User: A tryptophan juts from a strand of the ribosomal silencing factor RsfS from Clostridiaceae, beside a hydrophobic patch. What does this site want from a 94-residue minibinder?

Target: MIGETKNMAIEIGKIADAKKGQDIVILDIRQISSFADYFVIASGTSTRHVKAIADEIEDQMKDKGFELNHKEGYDSGTWILMDYNTVIVHIFIEEQRSFYSIERVWRDATQLGIDI

Starting binder: MSEEEKIMEEKLKKLVEVMKKAKKKLKENPGMLPMDIMAEAFLELLKAGISPEEILELSNELMKNPELKEELGGVVSKMFHFVLLVMEEMKKNQ

Backbone model:
Amino acid sequence: MIGETKNMAIEIGKIADAKKGQDIVILDIRQISSFADYFVIASGTSTRHVKAIADEIEDQMKDKGFELNHKEGYDSGTWILMDYNTVIVHIFIEEQRSFYSIERVWRDATQLGIDI
Amino acid sequence: MSEEEKIMEEKLKKLVEVMKKAKKKLKENPGMLPMDIMAEAFLELLKAGISPEEILELSNELMKNPELKEELGGVVSKMFHFVLLVMEEMKKNQ
Repeated sequence: MIGETKNMAIEIGKIADAKKGQDIVILDIRQISSFADYFVIASGTSTRHVKAIADEIEDQMKDKGFELNHKEGYDSGTWILMDYNTVIVHIFIEEQRSFYSIERVWRDATQLGIDI
Repeated sequence: MSEEEKIMEEKLKKLVEVMKKAKKKLKENPGMLPMDIMAEAFLELLKAGISPEEILELSNELMKNPELKEELGGVVSKMFHFVLLVMEEMKKNQ
């Protein structure tokens, strides 16, 4: 079971890489999550590229017998989530993966006196 | 019901409320970056006294409820990931 879900996450990562996805990361979240075992994270250079990565993952995983449970954010193509139950895929445009939103959170929490 | 259980129940209710708003914003505001919507939601949770670690714990609890998972599972997964990104960045700044 665990070997199978890890292999699925690795396979998804390989598909994203073959489709020229960037900064591909597989996160083992089993120690902090009860709903999933792995996140697979990738970036595309445009909304069209992000959608193309998602389409390729869905097509190839379907050919391997894995059905997608849920897909979200596809129409905009700025942050697509693909739910394979134990593996969750996050595909961002490069702009979304920027430090700016996270640094704004840090600054605003500090101004409010909130320790994070 | 104990005080601790009551507090956790209120925090879960707040998480559900904030995630519903974020989901609505994602649908209704295609010009906003989803990461900015997650940042707004995260700050709202912090203002309510819910720590990043508690957001992860409450997300796990939310996902155990089939009705909430079906309605909010996607946006909660995005928030879960966002919190991980924030916590990673905090380590770099220490």

Model: The binder covers the site mainly with helices 2 and 4. All structures and binding changes here come from a model's assessment of predicted interfaces, not from measurement.

User: What does binder Leu33 to Gly do?

Model: It is predicted to be tolerated. This loop leucine rests against target Gln96, which glycine hardly reaches, so the contact seems dispensable. The starting design remains the running best.

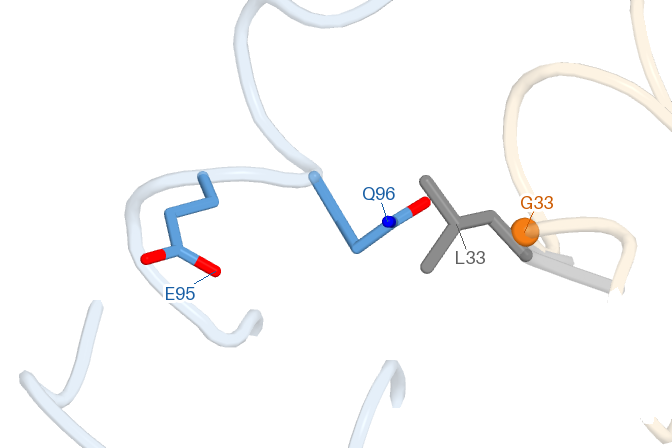
Leu33 to Gly near target Glu95 and Gln96, with the old side chain gray, the new orange and the target's residues blue. In every panel, a dashed line is a polar contact in that particular model; some don't hold up in repeat predictions, and the text doesn't count them.

User: And Leu46 to Arg, in helix 2?

Model: That is expected to help, and it becomes the running best. Leucine lies against target Ile114 and Ile116; arginine keeps Ile116 and hydrogen-bonds to the Asp115 backbone. Its positive charge may suit this acidic end of the target.

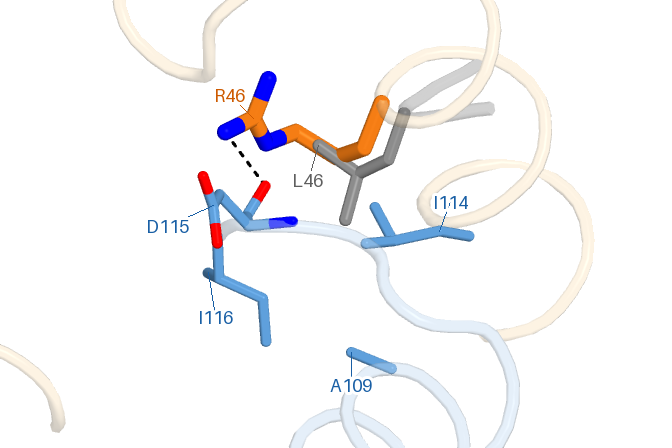
Leu46 to Arg beside target Ile114, Asp115 and Ile116.

User: What about Phe42 to Leu with Leu43 to Met?

Model: The mutant scores below the running best and is dropped. In helix 2, the smaller Leu42 holds target Val105 but loses Ile116, while Met43 adds target Asp108 to Val105 and Ala109. Lost aromatic reach could be responsible, though neither substitution is isolated.

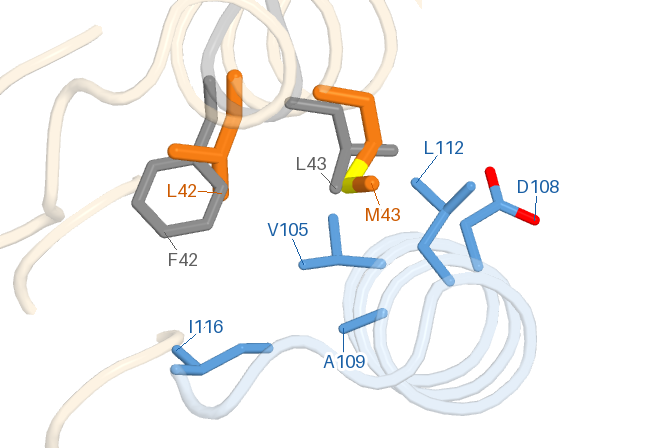
Phe42 to Leu and Leu43 to Met, with target Val105, Asp108 and Ile116.

User: How does Lys78 to Arg fare in helix 4?

Model: It scores about level, so lysine stays. Both residues hydrogen-bond to the backbone of target Trp79. Arginine gains a salt bridge to target Glu72 but leaves target Leu81, perhaps an even trade.

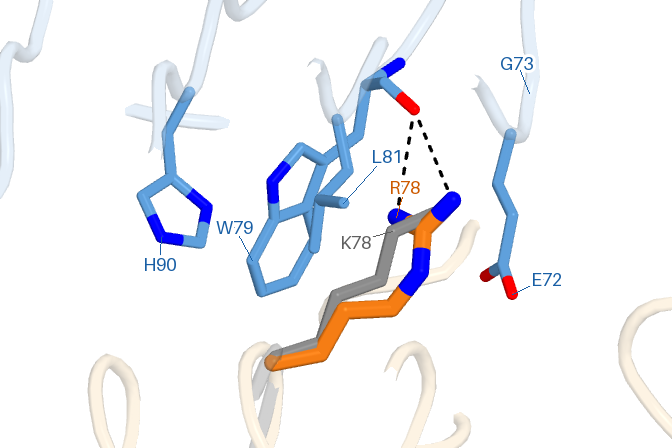
Lys78 to Arg among target Glu72, Trp79 and Leu81.

User: Phe82 to Trp, in the same helix?

Model: This is predicted to be severely damaging, so phenylalanine stays. Either ring meets target Val105, but binder Arg46 loses target Ile116 and binder Leu85 loses target Ile102. The larger ring may disturb how the helices sit.

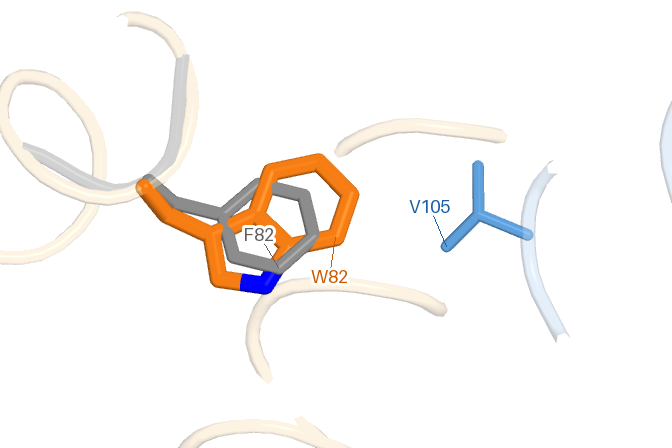
Phe82 to Trp beside target Val105.

User: What happens with Ser77 to Ala?

Model: The calculation favors it, making it the running best. Either residue at this helix 4 position only grazes target Phe35, Leu81, Ile88 and their neighbors, so direct contacts explain little. Alanine may suit these largely nonpolar surroundings better than a hydroxyl, and binder Phe82 now reaches target Ile102.

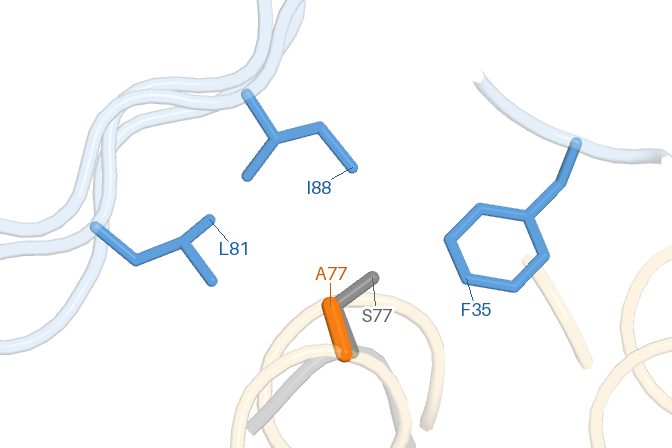
Ser77 to Ala near target Phe35, Leu81 and Ile88.

User: And Asp36 to Arg with Gly74 to Tyr?

Model: Together they are expected to hurt, and neither is kept. In helix 2, Asp36 hydrogen-bonds to target Ser101 and pairs with Arg104, whereas arginine finds no stable partner, possibly through charge repulsion. In helix 4, Tyr74 settles against target His70, Glu72, Leu81 and Asp83, where glycine offers almost nothing.

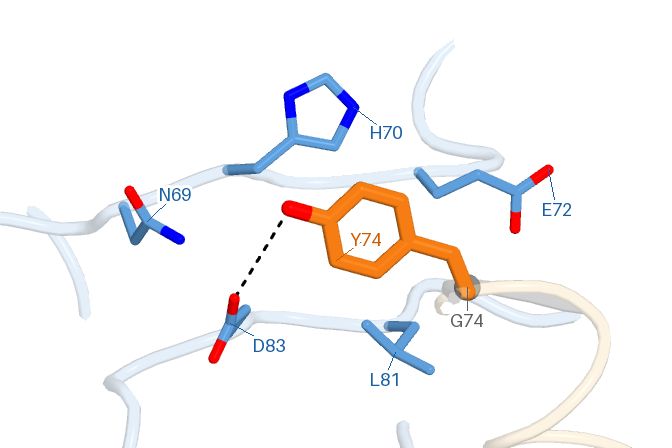
Gly74 to Tyr with target His70, Glu72, Leu81 and Asp83.

User: Ala77 to Lys plus Lys78 to Gln?

Model: The pair is predicted to diminish binding sharply and is discarded. Lys77 reaches target Phe35 and Ile88 and forms a salt bridge with Asp83, while Gln78 loses the hydrogen bond to target Trp79. That loss, or a charge crowded into nonpolar space, could be the cause.

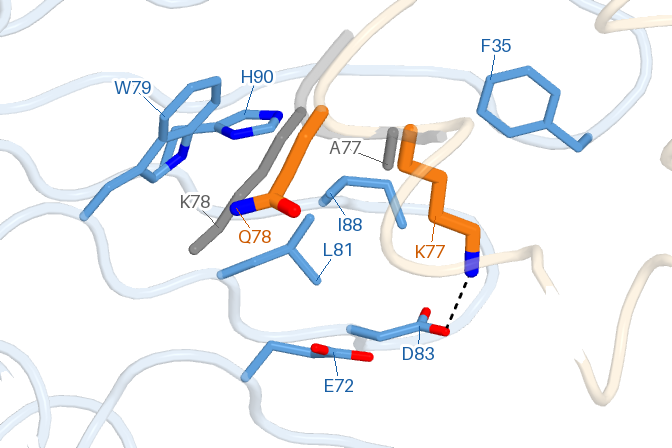
Ala77 to Lys and Lys78 to Gln, with target Phe35, Trp79 and Asp83.

User: How about Ala39 to Val with Met90 to Leu?

Model: The calculation is indifferent, and the running best stands. Val39 in helix 2 contacts target Arg104 and Val105 more fully than alanine, and Leu90 in helix 4 keeps target Trp106 and Ile116. Losses elsewhere, including binder Asp36's hydrogen bond, may offset any gain.

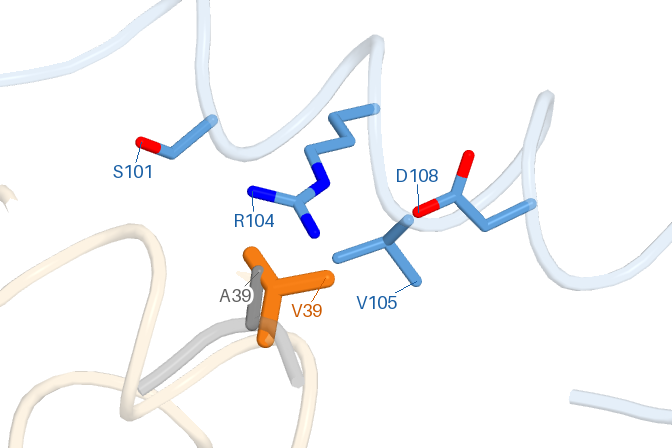
Ala39 to Val near target Ser101, Arg104 and Val105.

User: What does Arg46 to Tyr do?

Model: It is disfavored by the calculation, so arginine stays. Tyrosine keeps target Ile116 and the Asp115 backbone bond and adds Ile114, though several other helix 2 contacts lapse. The hydrogen bond alone therefore seems insufficient to explain arginine's advantage.

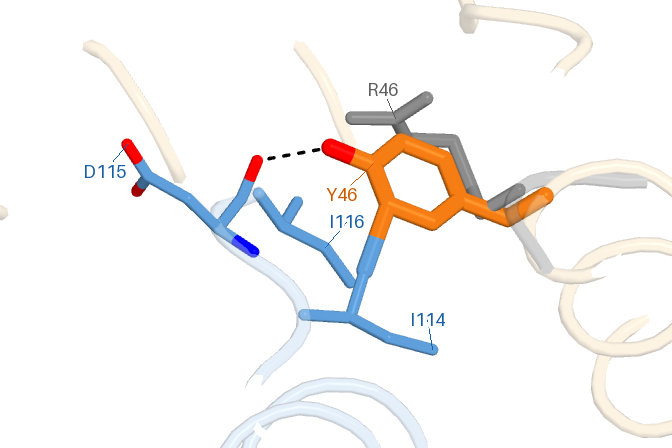
Arg46 to Tyr beside target Ile114, Asp115 and Ile116.

User: Phe42 to Trp with Leu43 to Glu?

Model: This mutant is predicted to be damaging and is set aside. Trp42 loses target Ile116, and Glu43 gives up leucine's hold on target Val105, Asp108 and Ala109. A carboxylate near Asp108 may be unwelcome, and the salt bridges to target Arg104 also disappear.

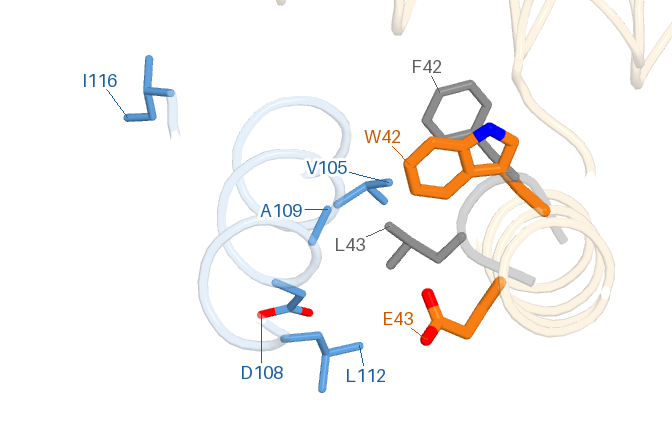
Phe42 to Trp and Leu43 to Glu, with target Val105, Asp108 and Ile116.

User: And Asn60 to Ile with Leu85 to Gln?

Model: They score below the running best, which stands. Asn60 in helix 3 hydrogen-bonds to the target loop at Ile32 and Ser34; isoleucine merely leans on Ser33 and Phe35. Gln85 in helix 4 largely lets go of target Ile102. Either loss could matter.

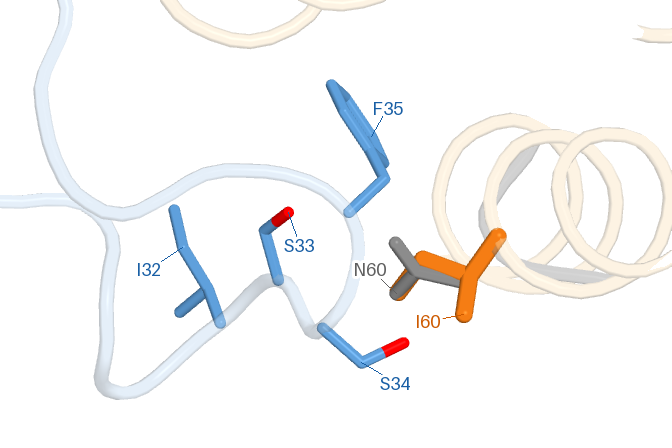
Asn60 to Ile beside target Ile32, Ser33, Ser34 and Phe35.

User: Lys64 to Arg, in helix 3?

Model: No real change is predicted, and lysine stays. Both side chains only skim target Ser34.

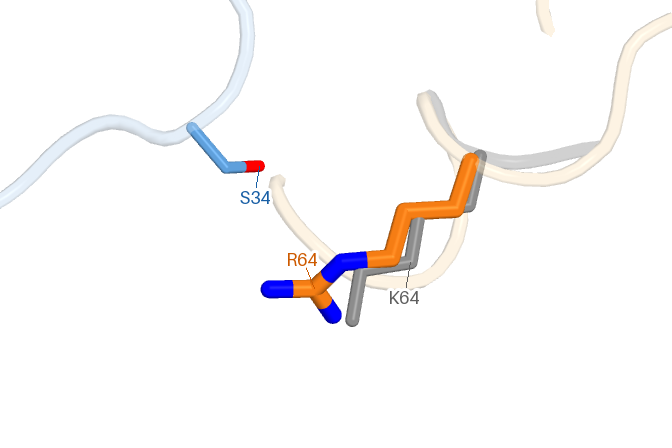
Lys64 to Arg near target Ser34.

User: What about Lys78 to Arg with His81 to Leu?

Model: This is predicted to boost binding and becomes the running best. Arg78 again pairs with target Glu72. Binder Leu81, in helix 4, keeps histidine's contacts with target Phe39, Ile41, His90 and Phe92 but loses Trp79. Since Arg78 alone is neutral in an earlier background, leucine probably drives the gain by matching this hydrophobic patch, though the two may cooperate.

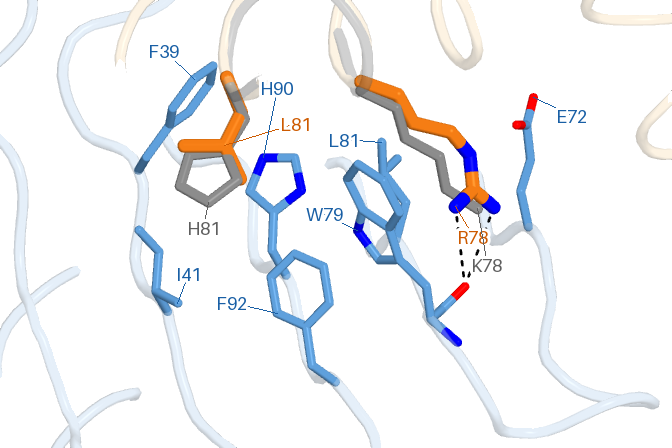
Lys78 to Arg and His81 to Leu, with target Phe39, Ile41, Glu72 and Phe92.

User: Met38 to Val with Leu43 to Phe?

Model: This helix 2 pair is predicted to be tolerated, without displacing the running best. Val38 keeps target Trp79, and Phe43 extends to target Leu112 and Ile114. Binder Phe42 loses target Val105 and Ile116, however, which may cancel the gain.

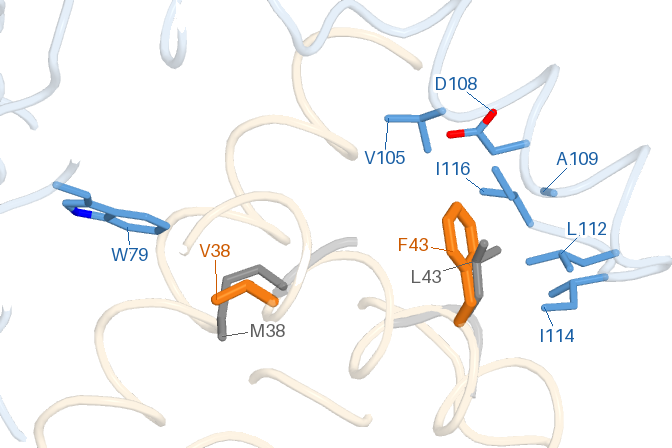
Met38 to Val and Leu43 to Phe, with target Trp79, Leu112 and Ile114.

User: And Lys47 to Glu?

Model: It scores about the same and is not kept. Lysine, in helix 2, rests on target Ile114, which glutamate only brushes, suggesting a minor contact.

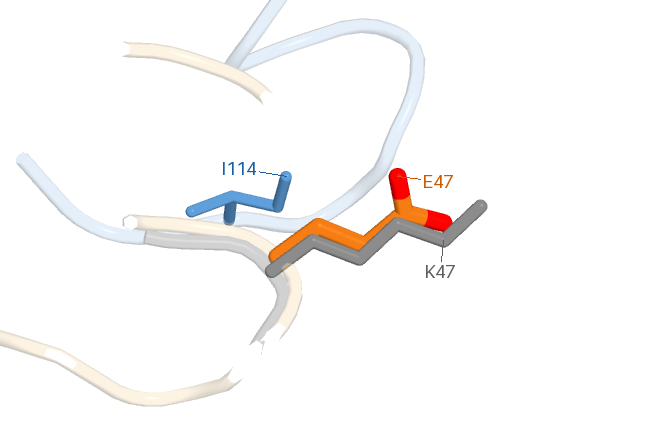
Lys47 to Glu beside target Ile114.

User: Leu33 to Asp with Arg78 to Lys?

Model: The predicted effect is neutral, so the running best holds. Binder residue 33 stays peripheral, and lysine trades the target Glu72 salt bridge for contact with target Leu81. Binder Pro34 and Met35 lose target Gln96 at no apparent net cost.

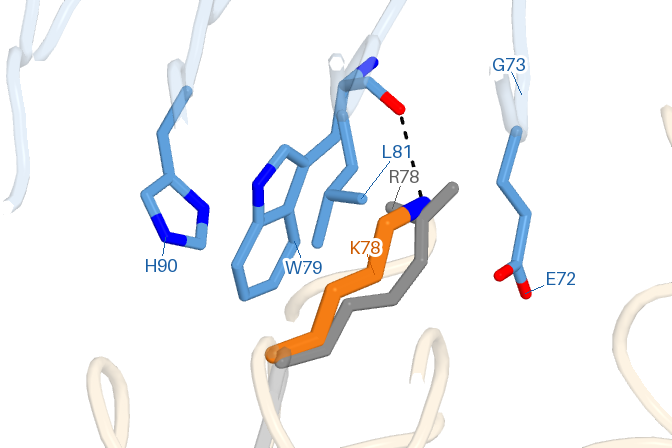
Arg78 to Lys among target Glu72, Trp79 and Leu81.

User: Which design is best overall?

Model: The one combining Leu46 to Arg, Ser77 to Ala, Lys78 to Arg and His81 to Leu. It scores far above the start, with a confidently predicted interface.

Its sequence: MSEEEKIMEEKLKKLVEVMKKAKKKLKENPGMLPMDIMAEAFLELRKAGISPEEILELSNELMKNPELKEELGGVVARMFLFVLLVMEEMKKNQ

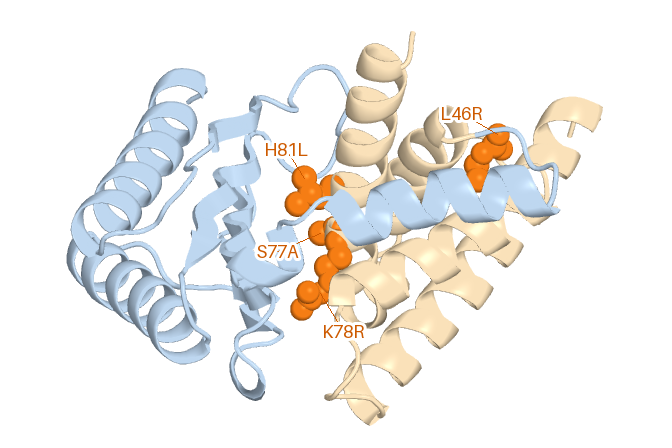
The whole complex, with the target pale blue, the binder pale orange and side chains that differ from the start as orange spheres.

User: So what does this target want?

Model: The predictions favor a nonpolar face on helix 4: Phe80, Leu81 and Leu84 around target Phe39, Phe82 and Leu85 against target Ile102, and a small alanine at 77. On helix 2 they favor Phe42 and a hydrophobic residue at 43 over target Val105, with Arg46 by target Asp115.

Polar anchors surround this core. Binder Asp36 bonds to target Ser101, binder Asn60 to the target loop, and lysine or arginine at 78 to the backbone of target Trp79. Binder positions 33, 47 and 64 appear permissive.

The predictions argue against tryptophan at 82 and tyrosine at 46. Less certainly, because these substitutions come in pairs, they disfavor resizing Phe42, placing charge at 43 or 77, making 85 polar, or removing the polar anchors.